The target is the biotin carboxyl carrier protein subunit of bacterial acetyl-CoA carboxylase.

Target sequence: MGNLVSPLAGNVWKINVSVGDVVEMDDEVIILEALKMETPIYASDAGTVVKIAVKEGESVSEDQVLVVIE

Starting antibody Fv, numbered sequentially along each chain: VH: QVQLQESGPGLVAPSQSLSITCTVSGFSLTRRNVNWVRQPPGKGLEWLGMIDKDGDASYNSALKSRLSISKDNSKSQVFLKMNSLHTDDTARYYCAREIQGALAYWGQGTTLTVSS VL: DIVLTQSPASLSASVGETVTITCRASGNIFKMLAWYQQKQGKSPQLLVYSASKLADGVPSRFSGSGSGTQYSLKINSLQPEDFGSYYCQHSLGYPYTFGGGTKLEIK

Folding the sequences together gives this model.
């Protein structure tokens, strides 16, 4: 079970995936708003999205789980 | 086999507009972001902008009033337009595919000369 | 915008030496940094991404390191083919920016 975590504190600006989507490594999964910038968060491995642990507009911390990919 | 190839006019006069096409293969523009970078002769690399998988573009802060990036997903083409050209815009123009924020695949570039 | 300051702007070194090129960011970029090599007349080539991960096909004598605002590219046992220019680039968010470059000359 692979967790995609946030590399920094920020707000979830856009979620580009839904549960059940098949992603490839390097697919853009989430965009954060952090430090007045839009920071793309990319899949680190291929797999299927089994859980989205955050909502658009939510504040997240460094290392918080964003998406689970299996 | 990811490939990117730039094509442009080569020589243009000042105050005119530039239009460069990046033709890609080996990946879908609906899944990957494409960036534009230029390099004036003998100088460093300058990031110009990008277009994301959804067709939204971001631009170099100093140039954004003159730049427009668009794409045609079905033709696998990305377009760079720059208005109001100066001789300072003389450079080699590259398109590149982004991976993890890094520009992993580059075209060979096309040279633009702006001369009166 | 994040400003990247590379140093040195140029250096000369002999084959077999070890060199280090630095890149300082104007703010924390959370290891979202890439390094490129460009040989004269060629397109840039990715060497390192995510501060320390080698791109495919890059010799193990190249290594990247750093965190926060301070980053380095190290080249162990320089070879004649390592001559060229080196650039850092951040990807914290758009707009991306490049460092000013480092020209490496082999004696």
């Amino acid at each position: 079970m692979g967790n995609l975590v946030s590399p920094l504190a920020g707000n979830v600006w856009k979620i580009n995936v839904s549960v059940g989507d098949v992603v490839e490594m390097d697919d853009e999964v989430i965009i954060l708003e952090a430090l007045k910038m839009e920071t793309p968060i990319y899949a680190s491995d291929a797999g299927t999205v089994v859980k989205i642990a955050v909502k658009e507009g939510e504040s997240v911390s460094e290392d918080q789980v964003l998406v689970v990919i299996e | 086999q990811v490939q990117l190839q730039e094509s442009g006019p080569g020589l243009v006069a000042p105050s005119q507009s530039l239009s460069i096409t990046c033709t890609v293969s080996g990946f879908s523009l609906t899944r990957r972001n494409v960036n534009w970078v230029r390099q004036p002769p003998g100088k460093g690399l300058e990031w110009l902008g990008m277009i994301d998988k959804d067709g939204d573009a971001s631009y170099n802060s100093a140039l954004k009033s003159r730049l427009s990036i668009s794409k045609d997903n079905s033709k696998s083409q990305v377009f760079l337009k720059m208005n109001s050209l100066h001789t300072d815009d003389t450079a080699r123009y590259y398109c590149a595919r982004e991976i993890q924020g890094a520009l992993a695949y580059w075209g060979q570039g096309t040279t633009l000369t702006v001369s009166s | 915008d994040i400003v990247l300051t590379q140093s040195p702007a140029s250096l000369s070194a002999s084959v077999g030496e070890t060199v280090t090129i630095t890149c300082r960011a104007s703010g924390n970029i959370f290891k979202m940094l890439a390094w490129y090599q460009q040989k004269q007349g060629k397109s840039p080539q990715l060497l390192v991404y995510s501060a320390s991960k080698l791109a495919d096909g890059v010799p193990s004598r190249f290594s990247g390191s750093g965190s926060g605002t301070q980053y380095s590219l190290k080249i162990n046992s320089l070879q004649p083919e390592d001559f060229g220019s080196y650039y850092c680039q951040h990807s914290l968010g758009y707009p991306y920016t490049f460092g000013g470059g480092t020209k490496l000359e082999i004696k």

Every structure and binding effect here is computed, not measured.

## Design 1: VH R31K + VL G93F

VH R31 in CDR-H1 forms salt bridges with target E24 and D27, while VL G93 in CDR-L3 grazes target M37 and E38. What do lysine and phenylalanine do here?

Prediction: The pair is computed to be very unfavorable, and the complex cannot be modelled reliably. Lysine's shorter reach or phenylalanine's bulk could be responsible.

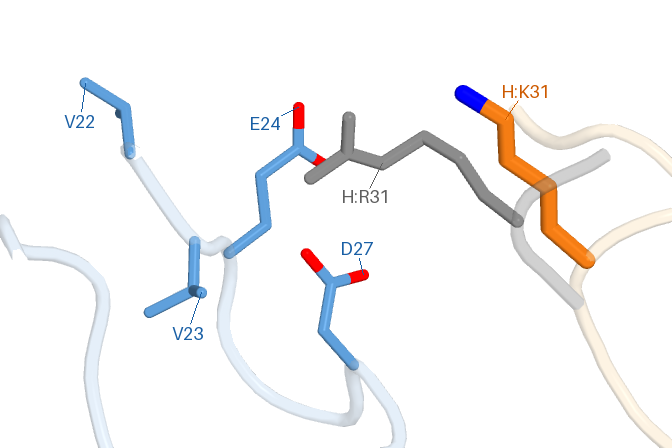
VH R31K near target E24 and D27, with the old side chain gray, the new one orange and target residues blue. The close-ups each come from a single predicted structure, whose polar contacts are dashed; the description keeps to bonds found in a majority of the models.

## Design 2: VH D54Q + VH E98W

VH D54 in CDR-H2 pairs with target K14, and VH E98 in CDR-H3 hydrogen-bonds to target Y42. How does the Fv fare with both acids replaced?

Prediction: It is predicted to bind worse. Its placement on the target is uncertain, so neither substitution can be singled out.

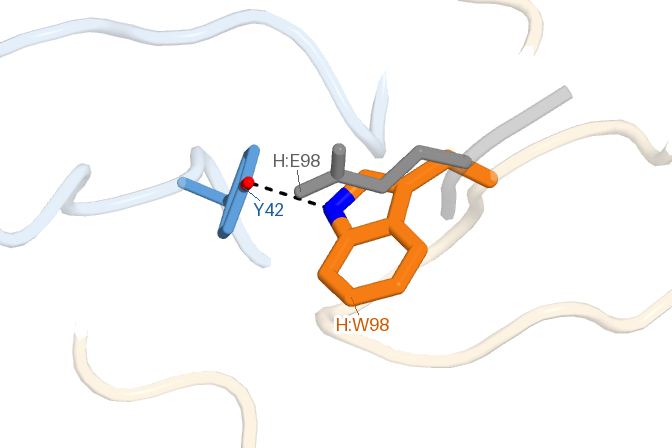
VH E98W beside target Y42.

## Design 3: VH E98R

What if VH E98, the hydrogen-bond partner of target Y42, reverses its charge?

Prediction: This is a far better predicted binder and becomes the parent. R98 keeps the hydrogen bond, packs against Y42 and adds a salt bridge to target D26. The VH Q100 backbone also bonds to D26, although VH I99 eases away from it and VH D54 loses target K14. A positive charge probably suits this acidic loop much better than another acid.

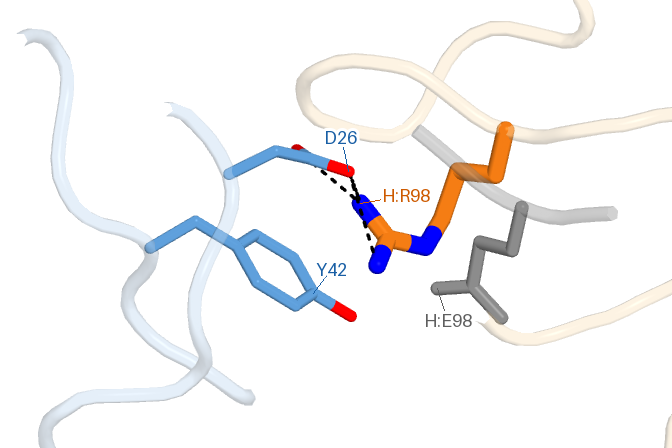
VH E98R with target D26 and Y42.

## Design 4: VL F30L

VL F30 in CDR-L1 rests against target L8 and L35. Can leucine do the same job?

Prediction: The design is much less likely to bind, by the model, which finds no dependable arrangement. Leucine is also hydrophobic, so the ring's size and flat shape may be what matters.

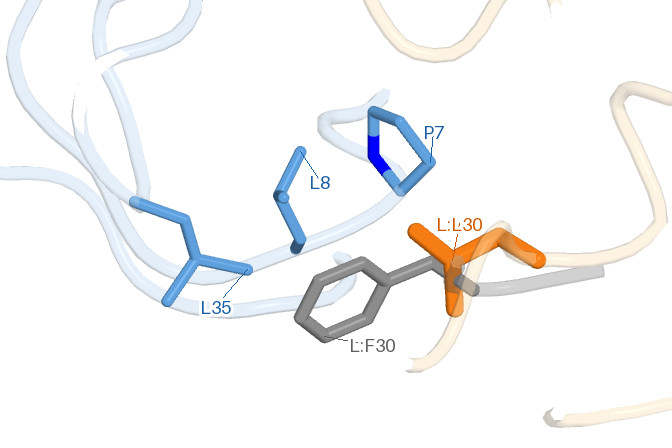
VL F30L near target P7, L8 and L35.

## Design 5: VH R31A

VH R31 lies against target E24 and pairs with both E24 and D27. What happens when it is trimmed to alanine?

Prediction: Predicted binding is far worse. A31 only brushes D27, and VH Q100 loses a hydrogen bond to target D26. VH N33 and R98 pick up target E28, but that apparently cannot replace the lost salt bridges.

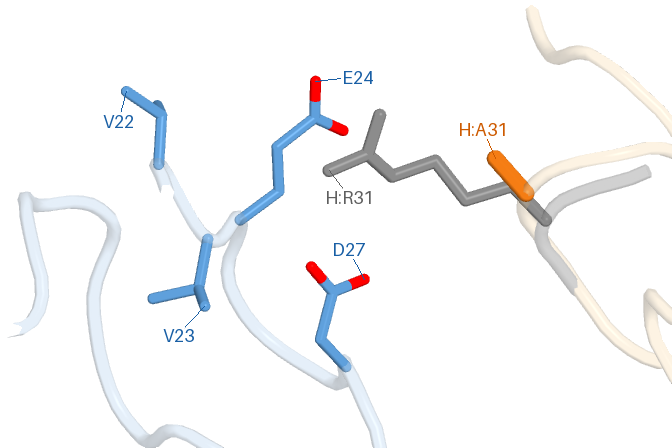
VH R31A near target E24 and D27.

## Design 6: VL P95E

VL P95 in CDR-L3 makes only glancing contact with target M37. What does glutamate change?

Prediction: Computed binding is about the same, and the parent stays. E95 finds no lasting partner. VL Y94 gains target E28, E38 and P40, while VL M32 and L92 lose contacts with target T39 and VH R98 loses its hydrogen bond to target Y42. These shifts may cancel out.

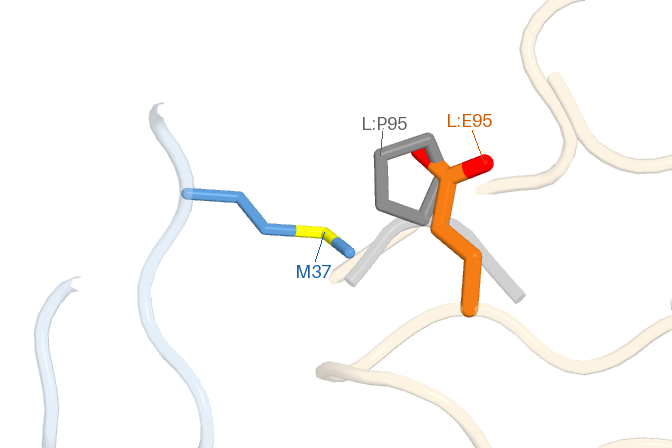
VL P95E beside target M37.

## Design 7: VL L92H

VL L92 in CDR-L3 packs against target M37, and its backbone hydrogen-bonds to target T39. How does histidine compare?

Prediction: It makes a much poorer predicted binder, with no trustworthy model of the complex. A polar ring plausibly fits against methionine less well than leucine does.

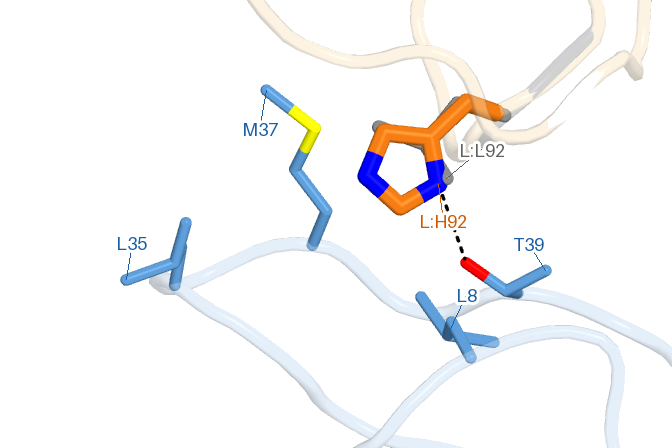
VL L92H near target L8, L35, M37 and T39.

## Design 8: VH R32N + VL L92R

VH R32 in CDR-H1 pairs with target E24 and D27, bonds to the M25 backbone and lies against D26. VL L92 touches target M37 and T39. What follows from removing one arginine and adding another?

Prediction: The exchange is computed to be strongly unfavorable. R92 keeps leucine's contacts and adds hydrogen bonds to target A34 and T39, but N32 disengages. VL F30 also loses target L35, and VH Q100 loses a bond to D26. Giving up R32 is a plausible cause, though it is not isolated here.

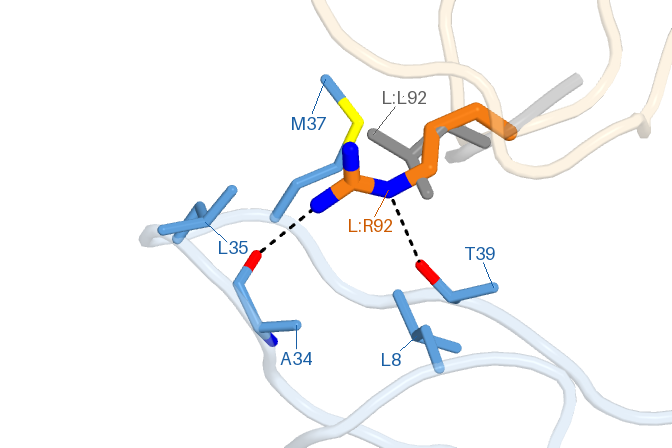
VL L92R with target A34, M37 and T39.

## Design 9: VH R31K + VL Y96E

VH R31 bridges target E24 and D27, and VL Y96 in CDR-L3 skims target Y42. Do lysine and glutamate suit these sites?

Prediction: The design is predicted to bind far worse. Neither new residue holds a contact, and VH R98 loses its salt bridge to target D26 and hydrogen bond to Y42, despite gains elsewhere. The added acid may distract R98, or lysine may fall short of its partners.

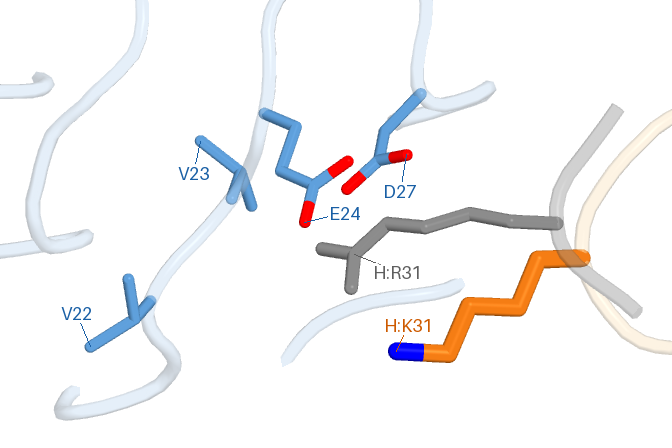
VH R31K near target V22, V23, E24 and D27.

## Design 10: VL G93E + VL Y96W

VL G93 sits at the edge of target M37 and E38, and VL Y96 at the edge of target Y42. What do larger side chains do?

Prediction: Binding becomes much less likely, by the model, and the docking is unresolved. Glutamate could repel E38, or either substitution could crowd CDR-L3.

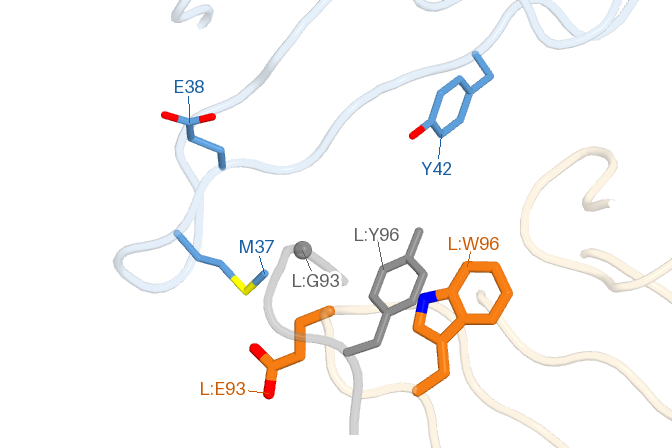
VL G93E + VL Y96W near target M37, E38 and Y42.

## Design 11: VH R32P

VH R32 engages the target loop from E24 through D27. What is the effect of proline?

Prediction: The result is a poorer predicted binder. P32 makes no stable contact, while VH N33 and R98 reach target E28. Like asparagine earlier, proline lacks the charge and length that this acidic loop seems to favor.

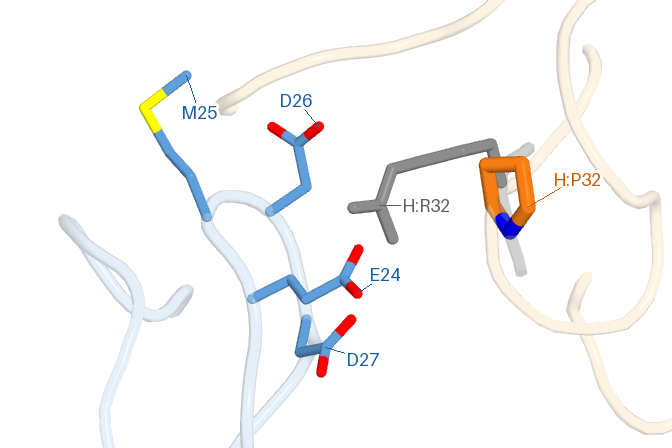
VH R32P beside target E24, M25, D26 and D27.

## Design 12: VL L92I + VL G93A

VL L92 contacts target M37 and T39, and VL G93 lies just within reach of target M37 and E38. How do two conservative substitutions fare?

Prediction: Together they are computed to be very unfavorable, leaving the binding geometry in doubt. Isoleucine branches close to the backbone and alanine restricts it more than glycine, so either might distort the loop.

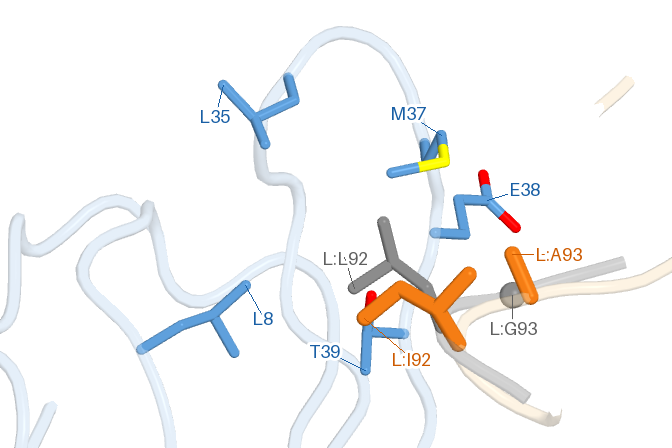
VL L92I + VL G93A near target M37, E38 and T39.

## Design 13: VH R98E + VL M32F

VH R98 holds target D26 and Y42, while VL M32 in CDR-L1 packs against target P7 and T39. What do glutamate and phenylalanine bring?

Prediction: This Fv is predicted to bind much worse. F32 keeps methionine's contacts, and E98 still bonds to Y42 but loses the D26 salt bridge. Since this undoes Design 3, the charge reversal is the likelier cause.

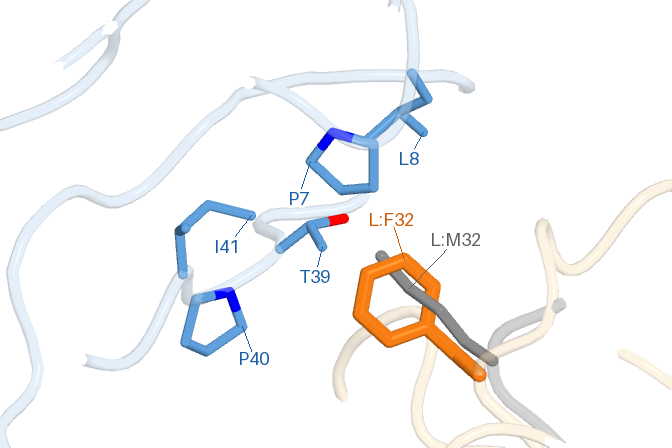
VL M32F with target P7 and T39.

## Design 14: VH D56K + VH I99F

VH D56 in CDR-H2 has no regular target partner, and VH I99 in CDR-H3 just reaches target D26. What happens with lysine and phenylalanine?

Prediction: The design is predicted to bind better and becomes the parent. K56 forms a salt bridge with target E38, and F99 packs against target M25 and D26. VH R32 gains a salt bridge to D26, and VH R98 bonds to its backbone. Charge matching, fuller packing or both could explain the gain.

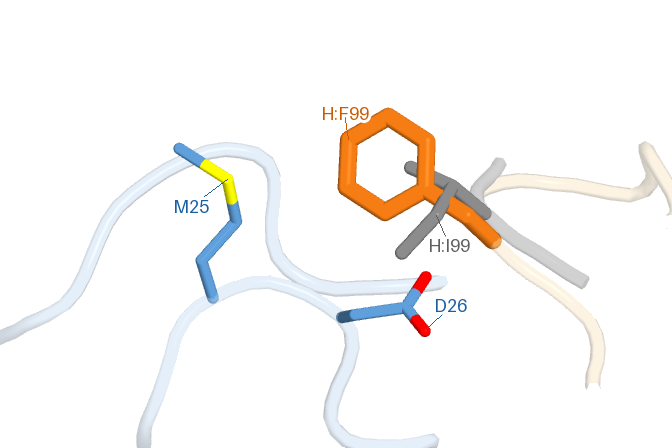
VH I99F with target M25 and D26.

## Design 15: VH K53F

VH K53 in CDR-H2 makes no consistent contact with the target. Does an aromatic ring matter here?

Prediction: Predicted binding is essentially unchanged, so the parent is kept. F53 leans on target E28, but a ring against a charged side chain probably adds little.

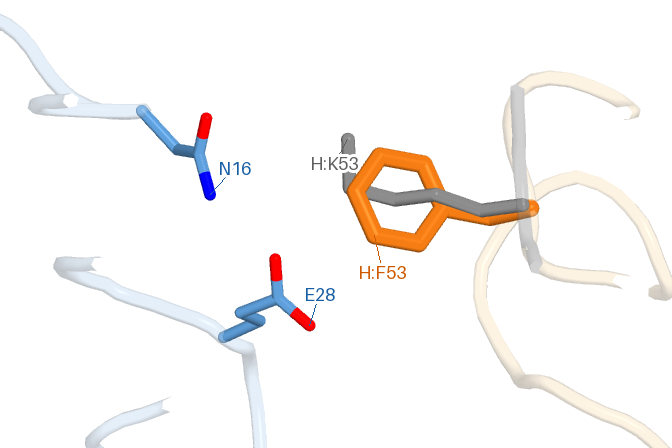
VH K53F near target N16 and E28.

## Design 16: VH N33D + VH A57T

Neither VH N33 in CDR-H1 nor VH A57 in CDR-H2 steadily touches the target in the parent. What do aspartate and threonine do?

Prediction: The pair is computed to be favorable and is carried forward. Neither new residue engages the target, and VH R98 loses its bond to the target D26 backbone. The contacts do not explain the improvement.

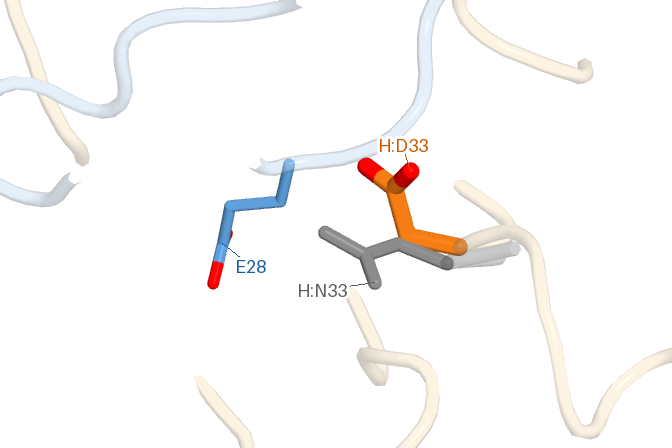
VH N33D near target E28.

## Design 17: VH K56Y + VH R97H

VH K56 pairs with target E38, and VH R97 in CDR-H3 lightly brushes target D26. How much do these charges count?

Prediction: The design is about as likely to bind as the parent, by the model, and is not adopted. Y56 only grazes E38, and H97 has no stable contact. The K56 salt bridge therefore looks dispensable, at least in this combination.

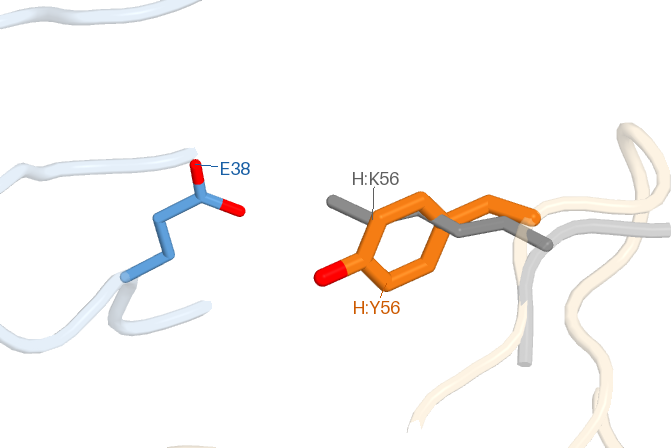
VH K56Y beside target E38.

## Design 18: VH R31K + VH R98Q

VH R31 pairs with target E24 and D27, and VH R98 with target D26 while holding Y42. Can lysine and glutamine stand in?

Prediction: They give a poorer predicted binder. K31 pairs only with E24, and Q98 keeps only the Y42 hydrogen bond. VH R32 loses its D26 salt bridge, and VH D33 sits close to the like-charged target E28. Weaker charge matching is the likely reason, though the substitutions cannot be separated.

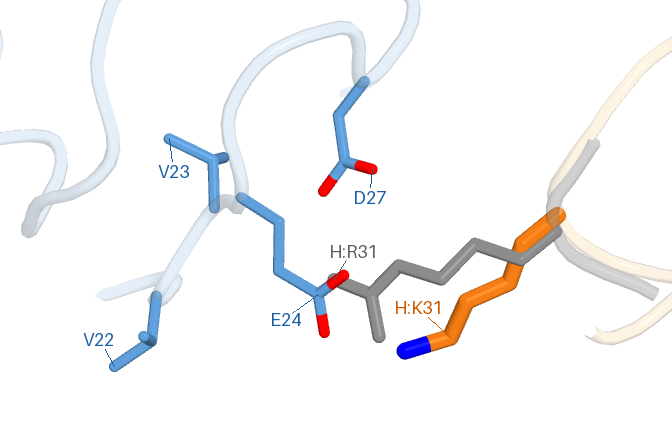
VH R31K with target E24 and D27.

## What the predictions favor

The best is Design 16, carrying VH N33D + D56K + A57T + E98R + I99F with VL unchanged. It is predicted to bind far better than the starting Fv, with a confidently modelled interface.

Final sequence: VH: QVQLQESGPGLVAPSQSLSITCTVSGFSLTRRDVNWVRQPPGKGLEWLGMIDKDGKTSYNSALKSRLSISKDNSKSQVFLKMNSLHTDDTARYYCARRFQGALAYWGQGTTLTVSS VL: DIVLTQSPASLSASVGETVTITCRASGNIFKMLAWYQQKQGKSPQLLVYSASKLADGVPSRFSGSGSGTQYSLKINSLQPEDFGSYYCQHSLGYPYTFGGGTKLEIK

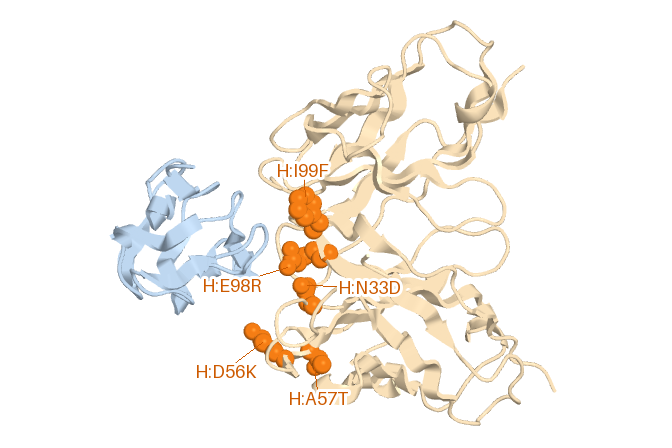
The final complex, with the target pale blue, the binder pale orange and side chains that differ from the start as orange spheres.

Above all, the predictions favor arginines at VH 31, 32 and 98, facing target E24, D26 and D27. R98 also holds target Y42, and VH Q100 supplies hydrogen bonds to target D26 and the A43 backbone. VH F99 adds packing against target M25 and D26, though it was introduced only alongside VH K56, whose charge seems optional.

On VL, they favor hydrophobic side chains of particular shapes: F30 against target L8 and L35, M32 against target P7 and T39, and L92 against target M37, with its backbone bonded to T39.

The models argue against shortening the three arginines, placing an acid at VH 98 or shrinking VL F30. VL L92, G93 and Y96 are also safest left alone: every design altering them is a far poorer predicted binder, although only L92H was tested by itself.